A glutamate midway along an acidic helical stretch marked the binding site on the target, a TfoX/Sxy family protein from Actinomycetes. The binder was a nanobody (VHH). Nothing was measured in an assay: all structures and effects on binding were predicted by a model.

Target sequence: MAYDEVLADRVREQLEPEGVAAKKMFGGITFMLQGNALANVYEEGLMVRVGPDGMDDALARPGARPFVFRGKEQKGWVVLAEEILDDDVLEDWLTWAMEVTAELPPK

Starting nanobody: QVKLQQSGGGLVQPGGSLRLSCAASESISNALLLGWYRQAPGNQRELVATIFKSGGLVYADSVKGRFTISRDNAKNTVYLQMNNLEPGDTAVYYCNLFQRVDPYSSRRYWGQGTQVTVSS

Predicted structure:
Amino acid sequence: MAYDEVLADRVREQLEPEGVAAKKMFGGITFMLQGNALANVYEEGLMVRVGPDGMDDALARPGARPFVFRGKEQKGWVVLAEEILDDDVLEDWLTWAMEVTAELPPK
Amino acid sequence: QVKLQQSGGGLVQPGGSLRLSCAASESISNALLLGWYRQAPGNQRELVATIFKSGGLVYADSVKGRFTISRDNAKNTVYLQMNNLEPGDTAVYYCNLFQRVDPYSSRRYWGQGTQVTVSS
């Protein structure tokens, strides 16, 4: 497993009481609300879904960067480094991700 | 500092209904989420229902189809309508508000708790 387990535990502790399930997937942990991914902990970072309409606002916040996979920006997702995430900031990001994800049809 | 005042609990027979209310001391229109949680003796607090600022809804599987969360922003109040109540719904119910307190962080506020008892 190539992911920050401490960060993953912090995210799990905040999200499990909210009805979010965690699944181990491909060297990381994916967090699912009603069957849709809202966050991933992969390698050394946290990826959160903010949706395409949320990208400009998300990227204006400290420490948020576009998620780039194999040279391609993954629209609707930002990457956050653990070092900038105190618990209140983390909870705010995760709640935003839950809000966006709750608008999606359940799978 | 937001204060949440709960009301509407009580004793009810199986199959009955109750509506819980949670009035906030400040506007709830900017709250990121509003929720209801419950805790039975000897158990951990568990999610019952969440309503997001966007209108998105989450319900615990155990209450789907029986409970409805709603909000009235004009009255700064969140509600939980509980129908077809069962003994397993017996718990203290807590309302919860999650609100941004600065540009990039937020805080949870909890109501005082309301007892719901379902017994014949």

Numbering is sequential along each chain and follows no antibody scheme. That glutamate, target Glu99, met Phe52 and Ser54 of the binder's CDR2. In CDR3, Phe98 lay against target Glu91, Asp92 and Thr95, while Arg100 formed a salt bridge with target Asp92 and Arg108 with target Glu18 and Glu91. Framework residues Tyr37 and Leu47 also touched target Glu18. Each round modified the baseline, the best design up to that point, and was compared with it.

Round 1 introduced G56V, and the variant seemed, as modelled, to bind far less strongly than the baseline. Binder Gly56 had only grazed target Ala102, and with valine the nanobody could not be placed reliably. A branched side chain may have been too bulky so close to the helix. Glycine was retained.

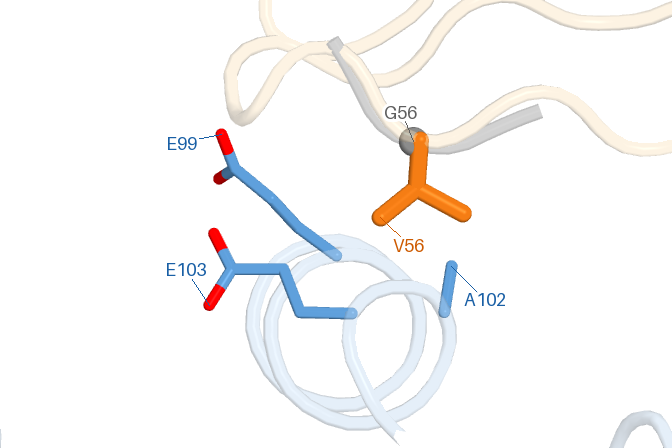
G56V overlaid on the earlier design's pose near target Glu99, Ala102 and Glu103, with the old side chain gray, the new one orange and target residues blue. In every panel, a dashed line is a polar contact in that particular model; some don't hold up in repeat predictions, and the text doesn't count them.

For S54R, in round 2, predicted binding was higher. Binder Ser54 had hydrogen-bonded to target Glu103 and made a backbone hydrogen bond with Glu99. Arginine kept the backbone bond and formed salt bridges with both glutamates, while binder Lys53 gained a backbone hydrogen bond to Glu99. A long, positive side chain probably suited two carboxylates one helical turn apart. S54R joined the baseline.

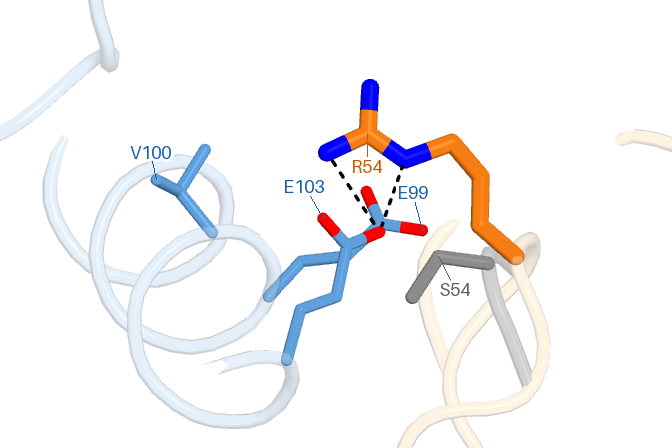
S54R beside target Glu99, Val100 and Glu103.

The R54S/Y104D variant of round 3 was expected to show much weaker binding than the baseline. Serine gave up both salt bridges. In CDR3, Tyr104 had rested on target Arg61 and Pro62, with a backbone hydrogen bond to Arg61, whereas aspartate found no lasting contact. Either loss could have contributed, and neither substitution was kept.

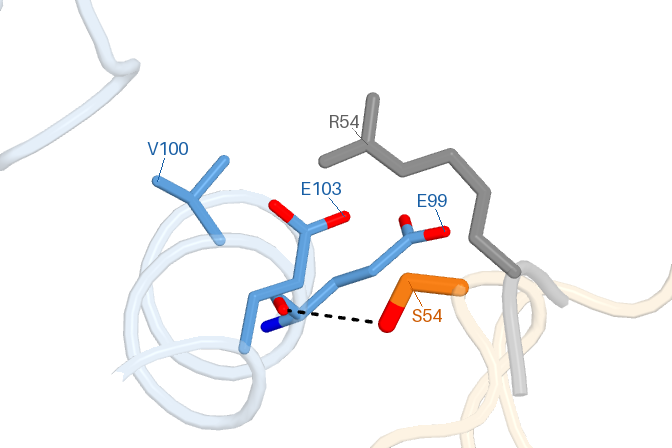
R54S with target Glu99, Val100 and Glu103.

In round 4, the K53R/F98M change seemed to help predicted binding. Binder Arg53 kept the lysine's backbone hydrogen bond to target Glu99 and added a salt bridge to it. Binder Met98, more flexible than phenylalanine, still lay against target Glu91 and Thr95 but no longer reached Asp92. The gain could not be assigned to either substitution alone, and both were carried forward.

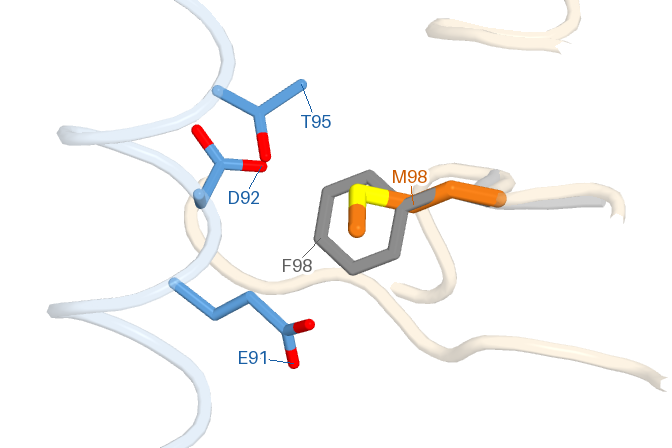
F98M against target Glu91, Asp92 and Thr95.

Round 5 tested V58I, which appeared in the prediction to bind about as strongly as the baseline. Both side chains at this CDR2 position made hydrophobic contact with target Leu33, so the extra carbon found no new partner. Valine stayed.

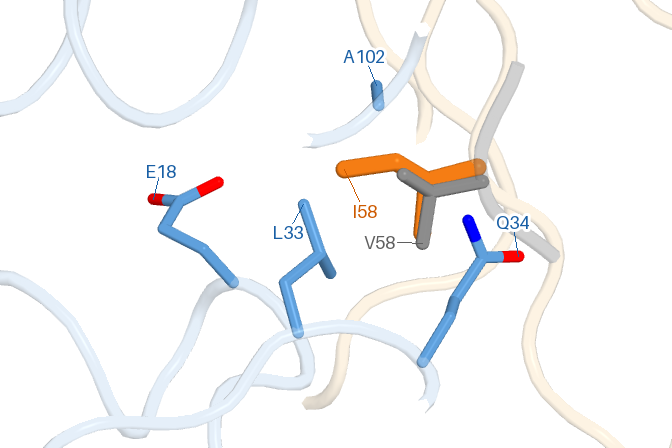
V58I among target Glu18, Leu33, Gln34 and Ala102.

For R54S, in round 6, computed binding was lower. A hydrogen bond to target Glu103 replaced the salt bridges to Glu99 and Glu103, and binder Arg53 also lost its bonds to Glu99. A neutral hydroxyl appeared to be a poor replacement for charge pairing, and Arg54 remained.

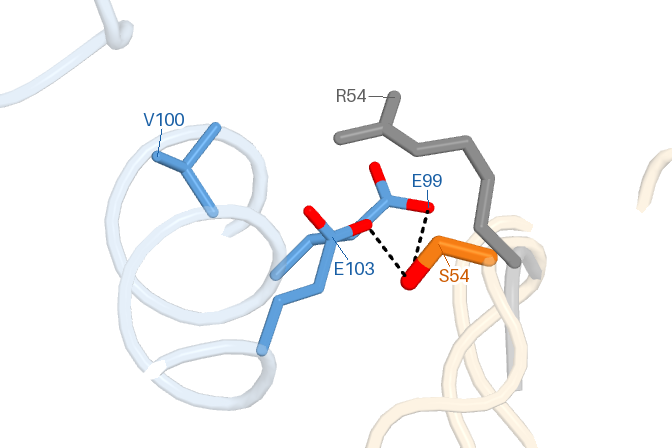
R54S near target Glu99, Val100 and Glu103.

The R100T/S106H variant of round 7 was expected to bind on par with the baseline. Binder Arg100 had paired with target Asp92 but sat near the like-charged Arg61; threonine made no stable contact. His106 lay against target Glu91 and Asp92 and hydrogen-bonded to the latter, where binder Ser106 had only brushed the surface. Losses and gains may have cancelled, although contacts also shifted elsewhere. The pair was not adopted.

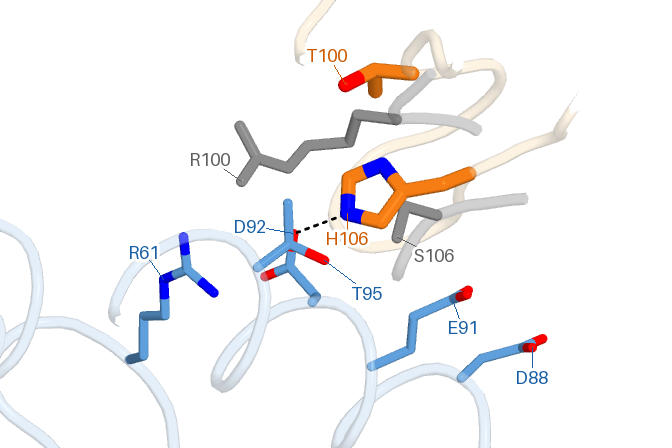
R100T and S106H with target Arg61, Asp88, Glu91, Asp92 and Thr95.

In round 8, the F52W change seemed to do nothing to predicted binding. Like phenylalanine, tryptophan covered target Met98, Glu99 and Ala102. The larger ring was apparently accommodated without net benefit, and the binder kept Phe52.

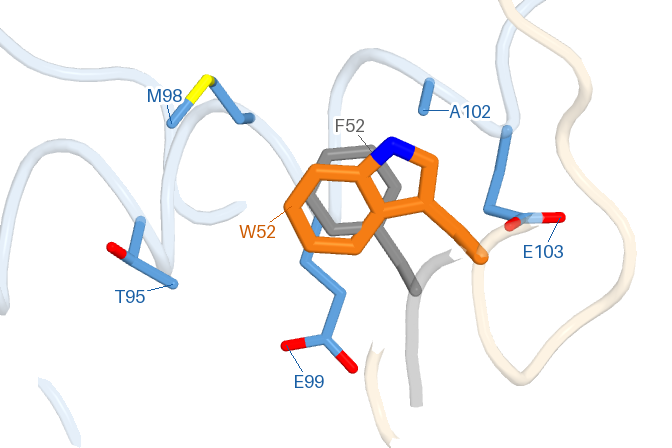
F52W against target Thr95, Met98, Glu99, Ala102 and Glu103.

Round 9 introduced F52R, and the modelled variant seemed to bind far less strongly than the baseline. No dependable binding arrangement emerged, so new contacts could not be examined. Despite the acidic surroundings, the patch around target Met98 and Ala102 probably called for a nonpolar partner. The substitution was dropped.

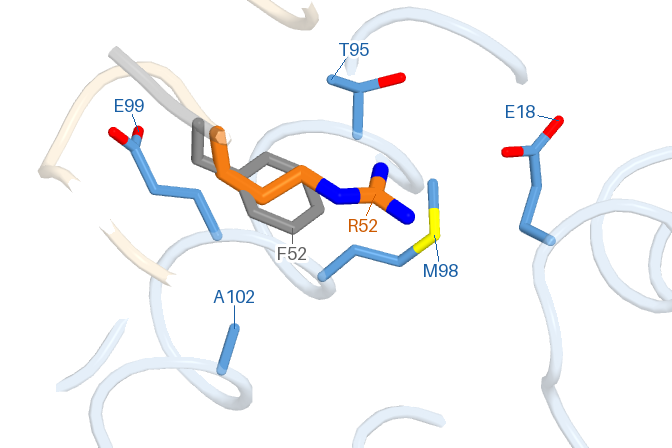
F52R overlaid on the earlier design's pose, with target Glu18, Thr95, Met98, Glu99 and Ala102.

For F52L, in round 10, predicted binding was lower. Leucine still touched target Met98 and Glu99 but fell short of Ala102, and binder Arg53 and Arg54 lost their backbone hydrogen bonds to Glu99. Together with the tryptophan and arginine results, this suggested that the breadth of an aromatic ring mattered as well as hydrophobicity. Phe52 was retained.

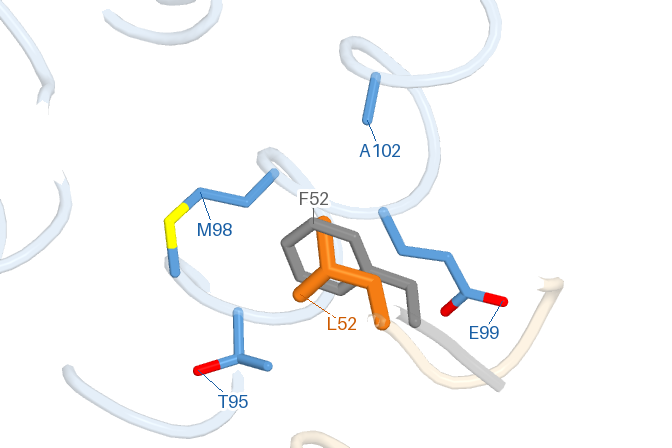
F52L beside target Thr95, Met98, Glu99 and Ala102.

The G56A variant of round 11 was expected to show stronger binding than the baseline. The new methyl group settled against target Ala102, which glycine had scarcely reached, plausibly filling a gap too small for valine. Elsewhere, binder Leu47 and Ser106 gained main-chain hydrogen bonds with target Pro17 and Asp88, respectively, while binder Arg53 lost its salt bridge. G56A entered the baseline.

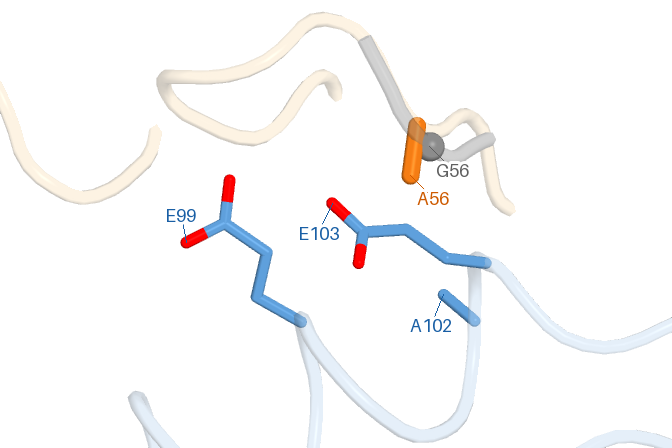
G56A next to target Glu99, Ala102 and Glu103.

In round 12, the R54S change, now alongside Ala56, seemed to hurt computed binding. Serine hydrogen-bonded to both target Glu99 and Glu103, yet this apparently did not make up for the arginine's salt bridges. Binder Arg53 also lost its backbone bond to Glu99. The baseline stood.

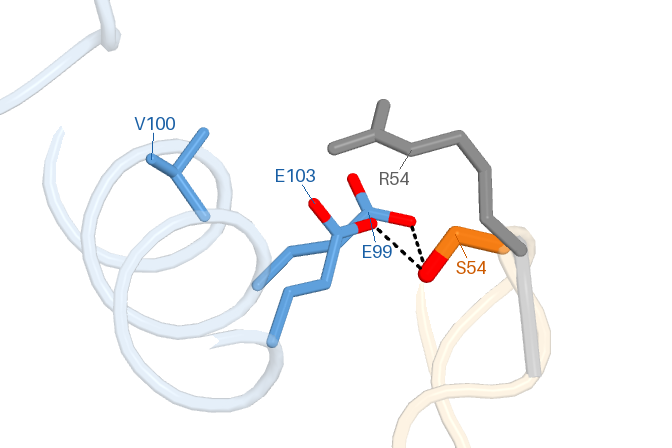
R54S facing target Glu99, Val100 and Glu103.

Round 13 tested R54S/V58L, which seemed in the model to bind less strongly than the baseline. Serine again traded salt bridges for hydrogen bonds. Leucine extended the valine's contact with target Leu33 to Gln34, while binder Ala56 parted from target Ala102. The outcome resembled that of R54S alone, giving no sign that leucine compensated, and both substitutions were discarded.

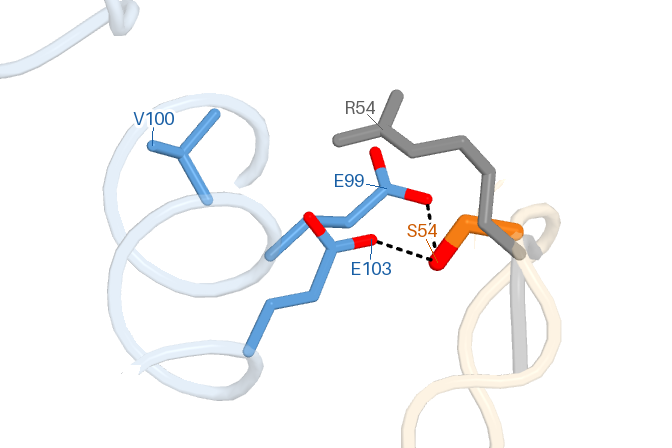
R54S alongside target Glu99, Val100 and Glu103.

For R54S/Y104D, applied to the newer baseline in round 14, predicted binding was lower. The salt bridges of binder Arg54 were lost. This time binder Asp104 held on to target Arg61, including the backbone hydrogen bond, but lacked the tyrosine's contact with Pro62. Because R54S alone gave a comparable decline, the cost of Y104D remained uncertain. Neither was kept.

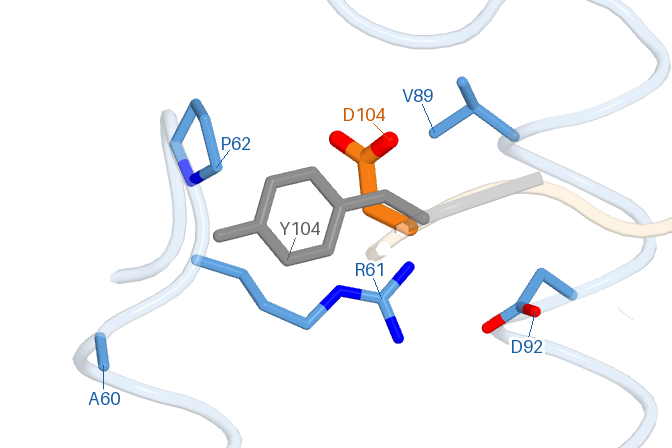
Y104D among target Ala60, Arg61, Pro62, Val89 and Asp92.

The A56K variant of round 15 was expected to bind much more weakly than the baseline. Lysine reached beyond target Ala102 to Glu103 but formed no salt bridge. Meanwhile, binder Phe52 lost contact with target Ala102, and binder Val58 with target Leu33. As with valine, the side chain was probably too large, here prying its neighbors off the surface. Alanine stayed.

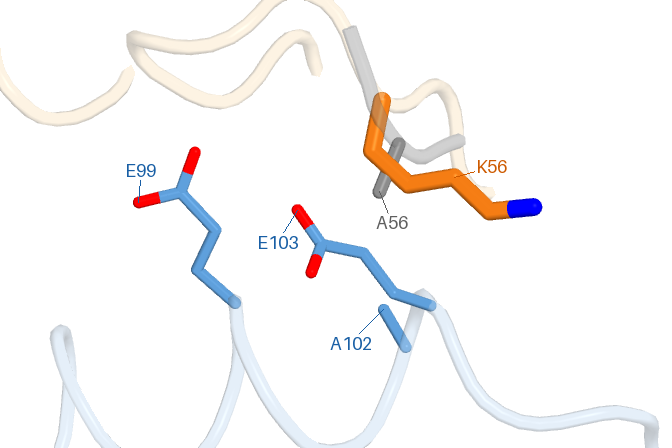
A56K near target Glu99, Ala102 and Glu103.

In round 16, the R108K change seemed to leave predicted binding unaltered. Binder Arg108 had bridged target Glu18 and Glu91, whereas lysine paired only with Glu18. A positive charge near Glu18 may have been sufficient. Arginine was retained.

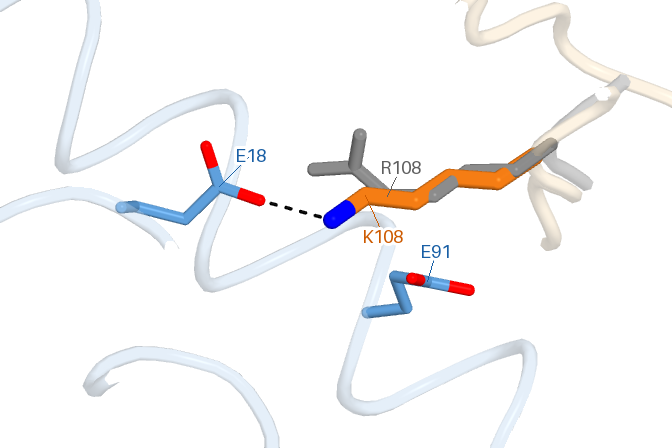
R108K with target Glu18 and Glu91.

The best design overall was the baseline set in round 11, carrying K53R/S54R/G56A/F98M. It was predicted to bind far better than the starting nanobody, and its interface was modelled with confidence.

Final nanobody: QVKLQQSGGGLVQPGGSLRLSCAASESISNALLLGWYRQAPGNQRELVATIFRRGALVYADSVKGRFTISRDNAKNTVYLQMNNLEPGDTAVYYCNLMQRVDPYSSRRYWGQGTQVTVSS

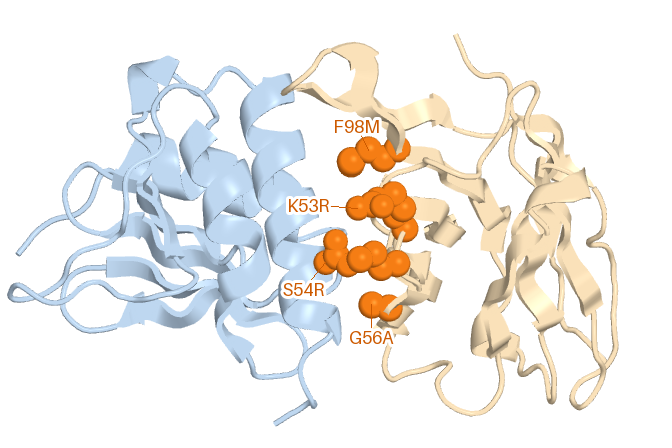
The whole final complex, with the target pale blue, the binder pale orange and the side chains that differ from the start as orange spheres.

Overall, the predictions favored a binder that met this target's acidic helix with positive charge and closely fitted nonpolar groups. In CDR2, they favored arginine at position 54 to pair with target Glu99 and Glu103, an aromatic ring at 52 over target Met98 and Ala102, and alanine at 56 against Ala102. Valine and isoleucine served about equally at 58, and binder Arg53 and Met98 were supported only as a pair. CDR3 held the rest of the site, with Tyr104 on target Arg61 and Pro62 and either arginine or lysine at 108 facing target Glu18. The predictions disfavored serine at binder position 54, leucine and especially arginine at 52, and side chains as large as valine or lysine at 56. Positive charge placed at either of these last two positions was strongly disfavored, even with target glutamates close by.